The target was a DUF4406 domain-containing protein.

Target sequence: MLLYIAGPVTGIEDDNLPAFEEAARKLRAAGHRAEIPHEFVTAGTWRGAMCQCIGRIAYRWATEPEDAFGLAVLEGWEESRGAKMEKAVAEAMGIPVKTVGEWTEGGKL

Starting minibinder sequence: MSRKTKKAFIEVAIDMLKYPGMNNSPEFVKMLISKLEKILKEVKKQGDEKGIYAVKLLIELLRE

All structures and effects on binding described here were computed, not measured.

The first design, Asn23Leu, was predicted to destabilize the complex severely. In binder helix 1, Asn23 had made no steady contact with the target, whereas leucine lay against target Cys51 and formed a backbone hydrogen bond to target Arg47. Binder Leu58 lost its contact with target Val89, but this exchange did not readily explain so large a penalty. The starting sequence remained the reference, the best design so far and the basis for the next edit.

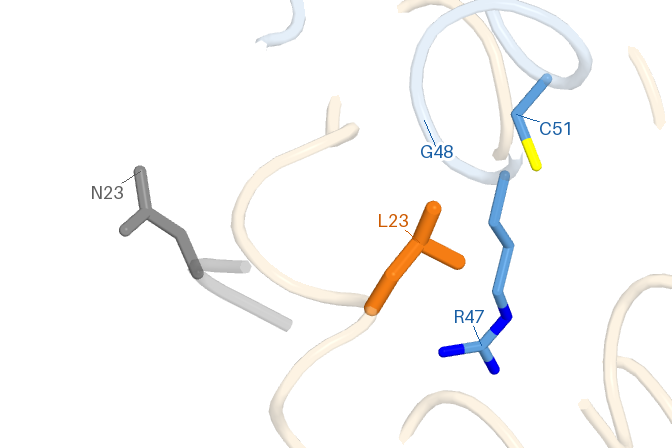
Asn23Leu near target Arg47, Gly48 and Cys51, with the old binder laid onto the new pose, the old side chain gray, the new one orange and target residues blue. Dashes in these pictures mark polar contacts in a single prediction; the text goes by what most predictions agree on, which may be fewer bonds.

Pro20Val, also in helix 1, was predicted to boost binding greatly. Proline had only grazed target Thr42 and Gln52, while valine settled against target Ala43, Gly48 and Gln52, although binder Lys50 parted from target Glu91 and Ala92. The gain may have come from closer packing, or from restoring the backbone amide hydrogen that proline lacks. This design became the reference.

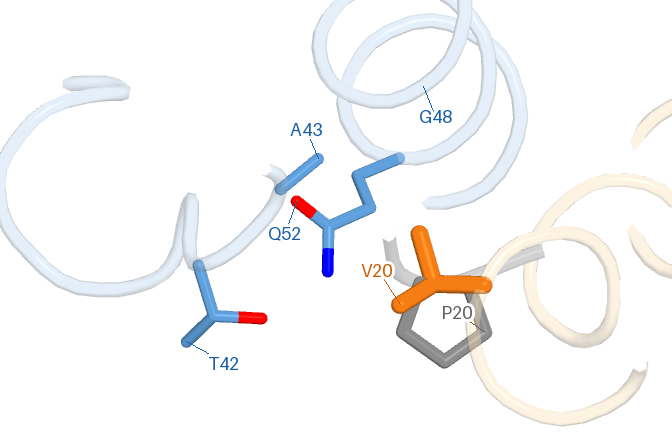
Pro20Val beside target Thr42, Ala43, Gly48 and Gln52.

At the binder's C-terminus, Glu64Gln was predicted to be neutral. Removing the side-chain charge ended a salt bridge with target Arg81, but glutamine rested on target Trp46 and made a backbone hydrogen bond to target Arg47. The new interactions may have offset the old one, and the reference kept Glu64.

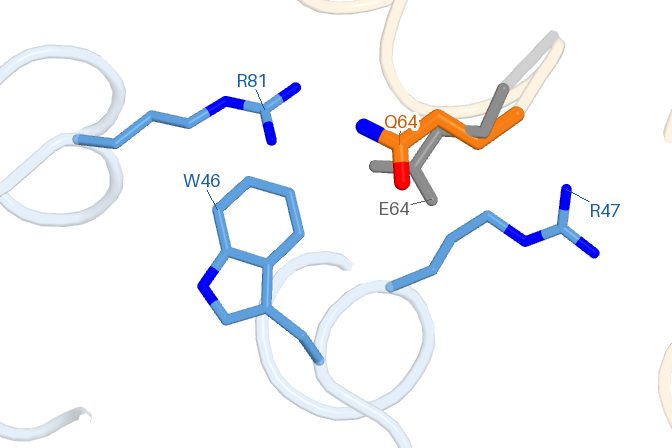
Glu64Gln with target Trp46, Arg47 and Arg81.

Ala13Ile was computed to be highly unfavorable. The helix 1 alanine had sat just within reach of target Ile54, Gly55, Ala58 and Met93. Isoleucine pressed on target Ile54 and Ala58, while its binder neighbor Ile14 lost target Ala58 and Tyr59, and contacts shifted further away as well. The larger, branched side chain probably wedged apart helices that already lay close together, and the edit was dropped.

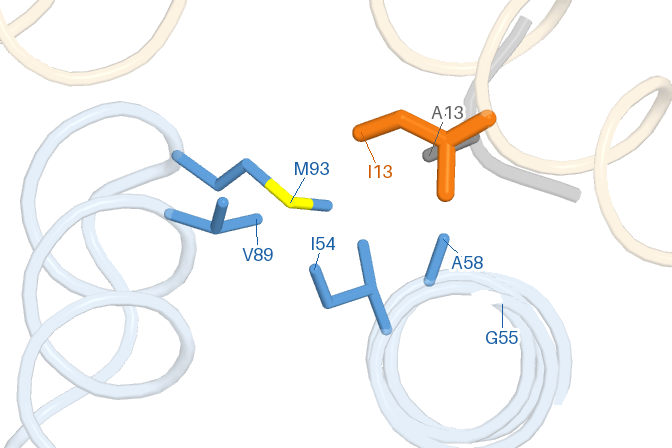
Ala13Ile among target Ile54, Gly55, Ala58, Val89 and Met93.

The next design paired Phe9Ile in helix 1 with Ile52Ala in helix 3 and was expected to hurt binding. Binder Phe9 had spanned target Val89 and Met93, but isoleucine reached only Met93, and binder Lys6 lost its contact with that methionine. Binder position 52 had no lasting target contact with either side chain. The contacts pointed toward position 9, although this design alone could not separate the edits. Neither was kept.

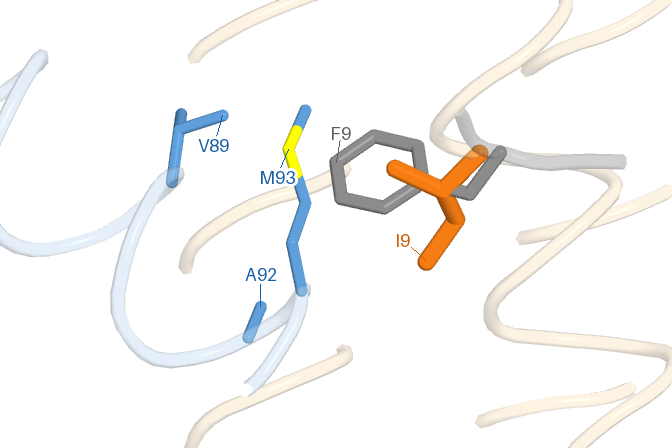
Phe9Ile facing target Val89, Ala92 and Met93.

On its own, Ile52Ala was computed to make no appreciable difference. The position again stayed clear of the target, and the only loss was between binder Met1 and target Ala92. By inference, Phe9Ile had caused the preceding penalty, perhaps because isoleucine covered less of the hydrophobic surface than the aromatic ring. The reference was unchanged.

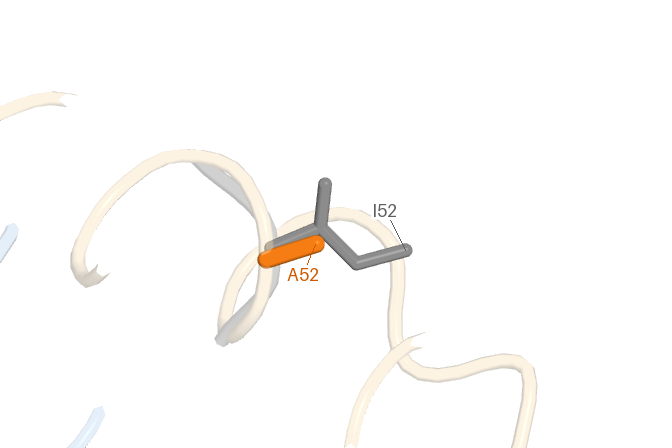
Ile52Ala, with no target residue close enough to be drawn.

Leu58Phe in helix 3 was predicted to diminish binding sharply. Both side chains lay against target Ile54 and Val89, so the ring found no new partner. Elsewhere, binder Ile14 separated from target Ala58 and Tyr59 and binder Met1 from target Ala92, while binder Lys6 picked up target Trp61. Ala13Ile had produced these same shifts, suggesting that extra bulk near target Ile54 disturbed the seating of helix 1. The reference retained Leu58.

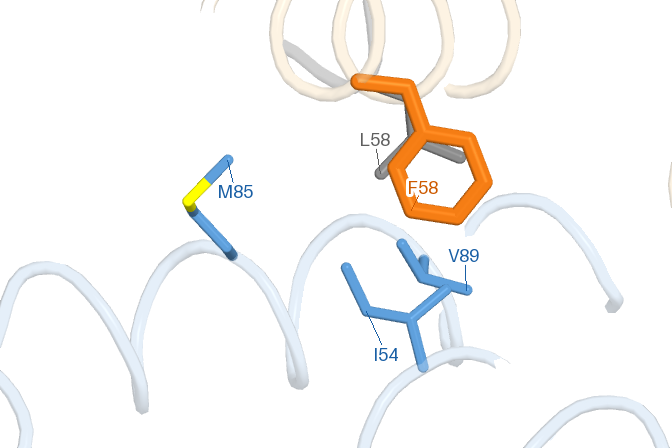
Leu58Phe against target Ile54, Met85 and Val89.

Together, Leu17Met and Val20Ala were expected neither to help nor to hurt. Methionine preserved the leucine's contacts with target Gln52 and Gly55, and alanine still met target Gly48 and Gln52 but fell short of Ala43. Binder Tyr19 lost target Gly48, while binder Glu64 gained a backbone hydrogen bond to target Arg47. Unless the edits compensated for each other, the earlier gain at position 20 owed more to removing proline than to valine's size. The pair was not carried forward.

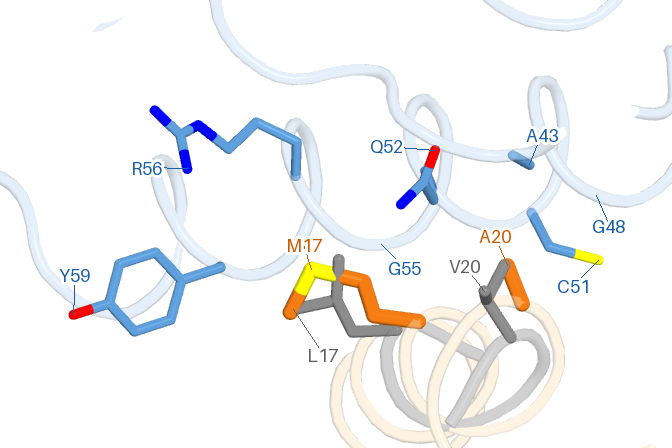
Leu17Met and Val20Ala with target residues including Ala43, Gly48, Gln52 and Gly55.

Met16Trp was predicted to be strongly deleterious. The flexible helix 1 methionine had lain across target Cys51 and Ile54, and tryptophan held only Cys51. Along the same helix, binder Ile14, Tyr19 and Val20 lost target Tyr59, Arg47 and Ala43, respectively, and new contacts from binder Lys6 and Lys50 evidently did not compensate. The rigid indole was probably too large for the site, and methionine stayed.

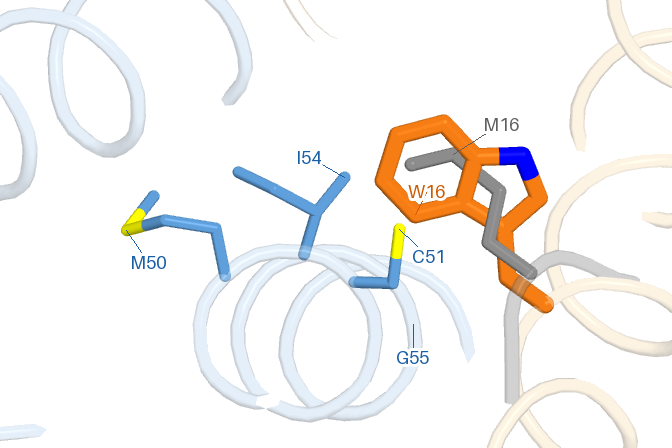
Met16Trp near target Met50, Cys51, Ile54 and Gly55.

The design carrying Ile10Phe was computed to be unfavorable. The helix 1 isoleucine had touched target Trp61 and Met93; phenylalanine kept Trp61 and exchanged Met93 for target Ala58 and Ala62. Binder Lys6 and Lys50 also gained interactions, including a hydrogen bond from Lys6 to the backbone of target Met93. The contacts therefore offered no clear explanation, though the ring may have fitted less comfortably than isoleucine. The edit was set aside.

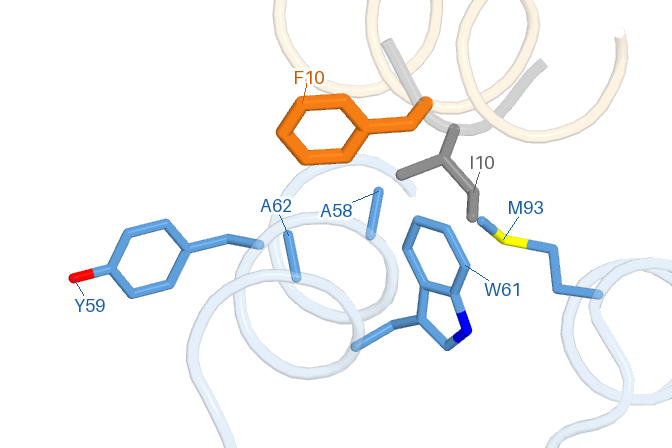
Ile10Phe with target Ala58, Tyr59, Trp61, Ala62 and Met93.

Leu17Asn left predicted binding about where it was. Leucine had contacted target Gln52 and Gly55, whereas the polar asparagine met only Gly55, and binder Phe9 slipped off target Val89. A large hydrophobic side chain thus seemed dispensable at binder position 17. The reference still differed from the start only by Pro20Val.

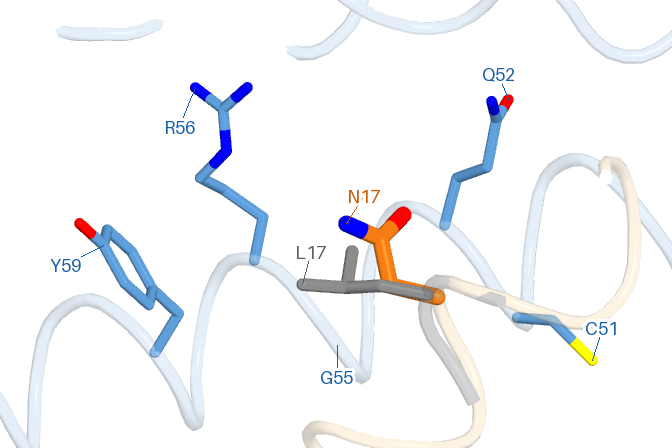
Leu17Asn opposite target Cys51, Gln52, Gly55, Arg56 and Tyr59.

Combining Lys6Met with Leu17Gly, both in helix 1, was predicted to stabilize the complex. Methionine leaned on target Met93 as lysine had, while glycine gave up the leucine's packing and only brushed target Cys51, Gln52 and Gly55. Binder Lys50 regained target Glu91, and binder Phe9 lost target Val89. An uncharged side chain may have suited target Met93 better, or glycine may have let the helices draw closer, but neither edit was tested alone. Both entered the new reference.

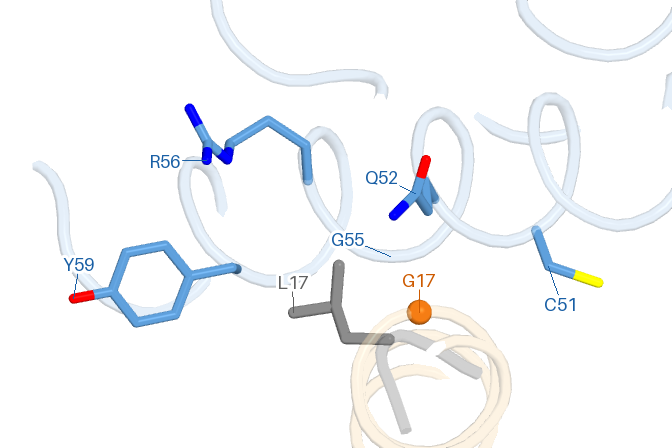
Leu17Gly opposite target Cys51, Gln52, Gly55, Arg56 and Tyr59.

Asn23Leu was then made on this reference and was predicted to be beneficial. As in the first design, a residue without steady target contact gave way to a leucine that met target Cys51 and made a backbone hydrogen bond to target Arg47. This time binder Leu58 kept target Val89, and binder Leu61 added its own backbone hydrogen bond to target Arg47. The intervening edits at binder positions 6, 17 and 20 had presumably allowed leucine to fit without unsettling helix 3, though which of them mattered was unresolved. This design became the reference.

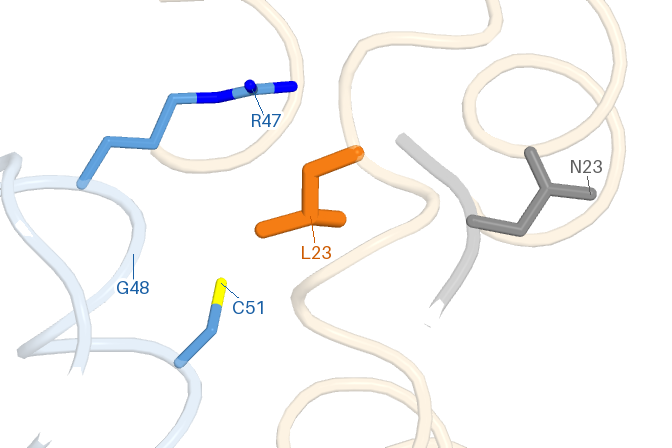
Asn23Leu near target Arg47, Gly48 and Cys51, with the old binder superposed on the new pose.

Glu64Leu was computed to be neither favorable nor unfavorable. The salt bridge to target Arg81 was replaced by packing against target Trp46 and Arg47, and binder Ile10 reached target Ala58. As with glutamine, the terminal residue appeared able to trade a charge pair for other contacts at little cost. Glutamate was retained.

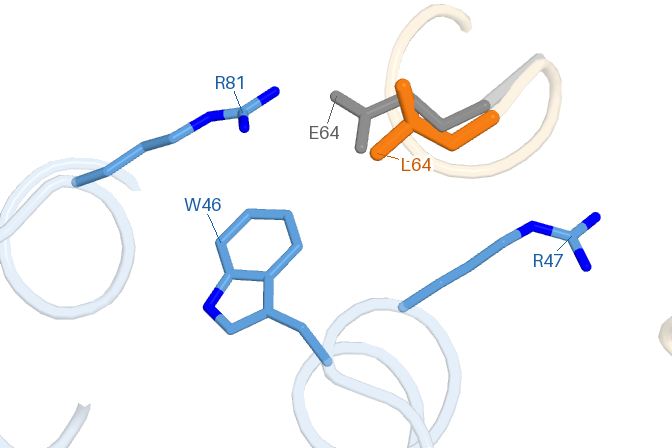
Glu64Leu with target Trp46, Arg47 and Arg81.

For Met6Val, the predicted effect was neutral. Valine maintained the contact with target Met93. Binder Phe9 recovered target Val89 and binder Ile10 gained target Ala58 and Trp61, while binder Lys50 lost target Glu91 and Ala92. A shorter nonpolar side chain apparently served as well as methionine here, and the reference kept Met6.

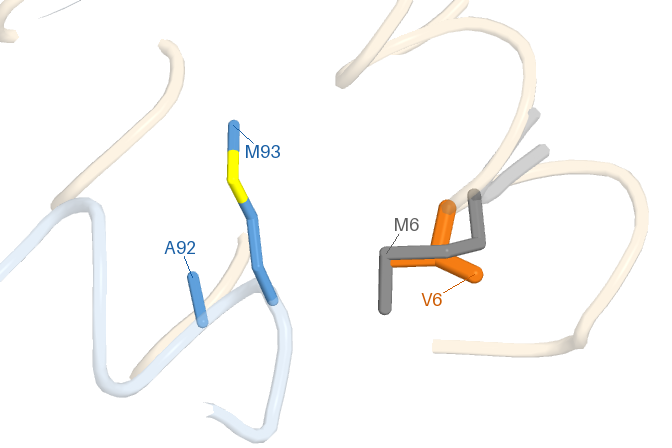
Met6Val beside target Ala92 and Met93.

Leu61Asp with Glu64Trp was expected to hurt binding badly. In helix 3, binder Leu61 had nestled among target Trp46, Arg47, Met50, Cys51 and Met85, with a backbone hydrogen bond to Arg47. Aspartate retained only Trp46 and Met85 of these and formed a salt bridge with target Arg81, while tryptophan at position 64 gave up that bridge and scarcely reached target Arg47. Placing a charge in a largely hydrophobic pocket was the likelier cause, since position 64 had tolerated other edits, but a cost from tryptophan could not be excluded. Neither edit was adopted.

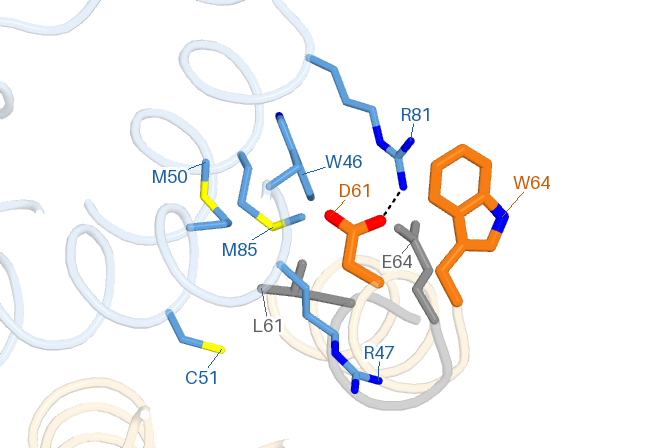
Leu61Asp and Glu64Trp with target Trp46, Arg47, Met50, Cys51, Arg81 and Met85.

The best design overall carried Lys6Met, Leu17Gly, Pro20Val and Asn23Leu. It was predicted to bind far better than the starting minibinder, and its interface was modelled with confidence.

Final sequence: MSRKTMKAFIEVAIDMGKYVGMLNSPEFVKMLISKLEKILKEVKKQGDEKGIYAVKLLIELLRE

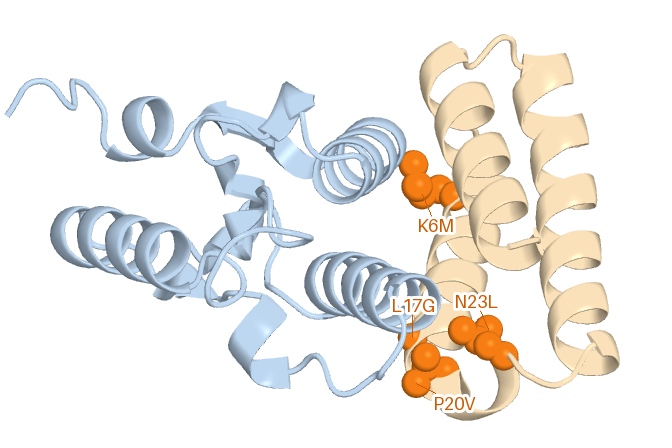
The whole final complex, with the target pale blue, the binder pale orange and the side chains that differ from the start as orange spheres.

The predictions favored a binder that laid closely fitted, mostly nonpolar side chains from helices 1 and 3 against the target's helices. On helix 3, binder Leu61 filled the pocket around target Trp46, Met50 and Met85, and binder Leu58 bridged target Ile54 and Val89, supported by binder Tyr53, Ala54 and Leu57 on target Ala88, Val89 and Met85. On helix 1, the preferred residues were an aromatic Phe9 and an aliphatic Ile10 against target Met93, a small Ala13, and a flexible Met16 on target Cys51, with binder Ile14 covering target Ala58 and Tyr59.

Further along helix 1, the predictions favored a small residue other than proline at position 20. They also favored binder Gly17, whose backbone hydrogen-bonded to that of target Cys51 in the final model, when accompanied by methionine or valine at binder position 6. Leucine at position 23 was computed to help only with the other retained edits in place, where it joined binder Leu61 and Leu62 in making backbone hydrogen bonds to target Arg47. Binder position 52 tolerated alanine, and position 64 accepted glutamate, glutamine or leucine. The predictions argued most strongly against added bulk at binder positions 13, 16 and 58, all facing target Ile54, and probably against a negative charge at binder position 61.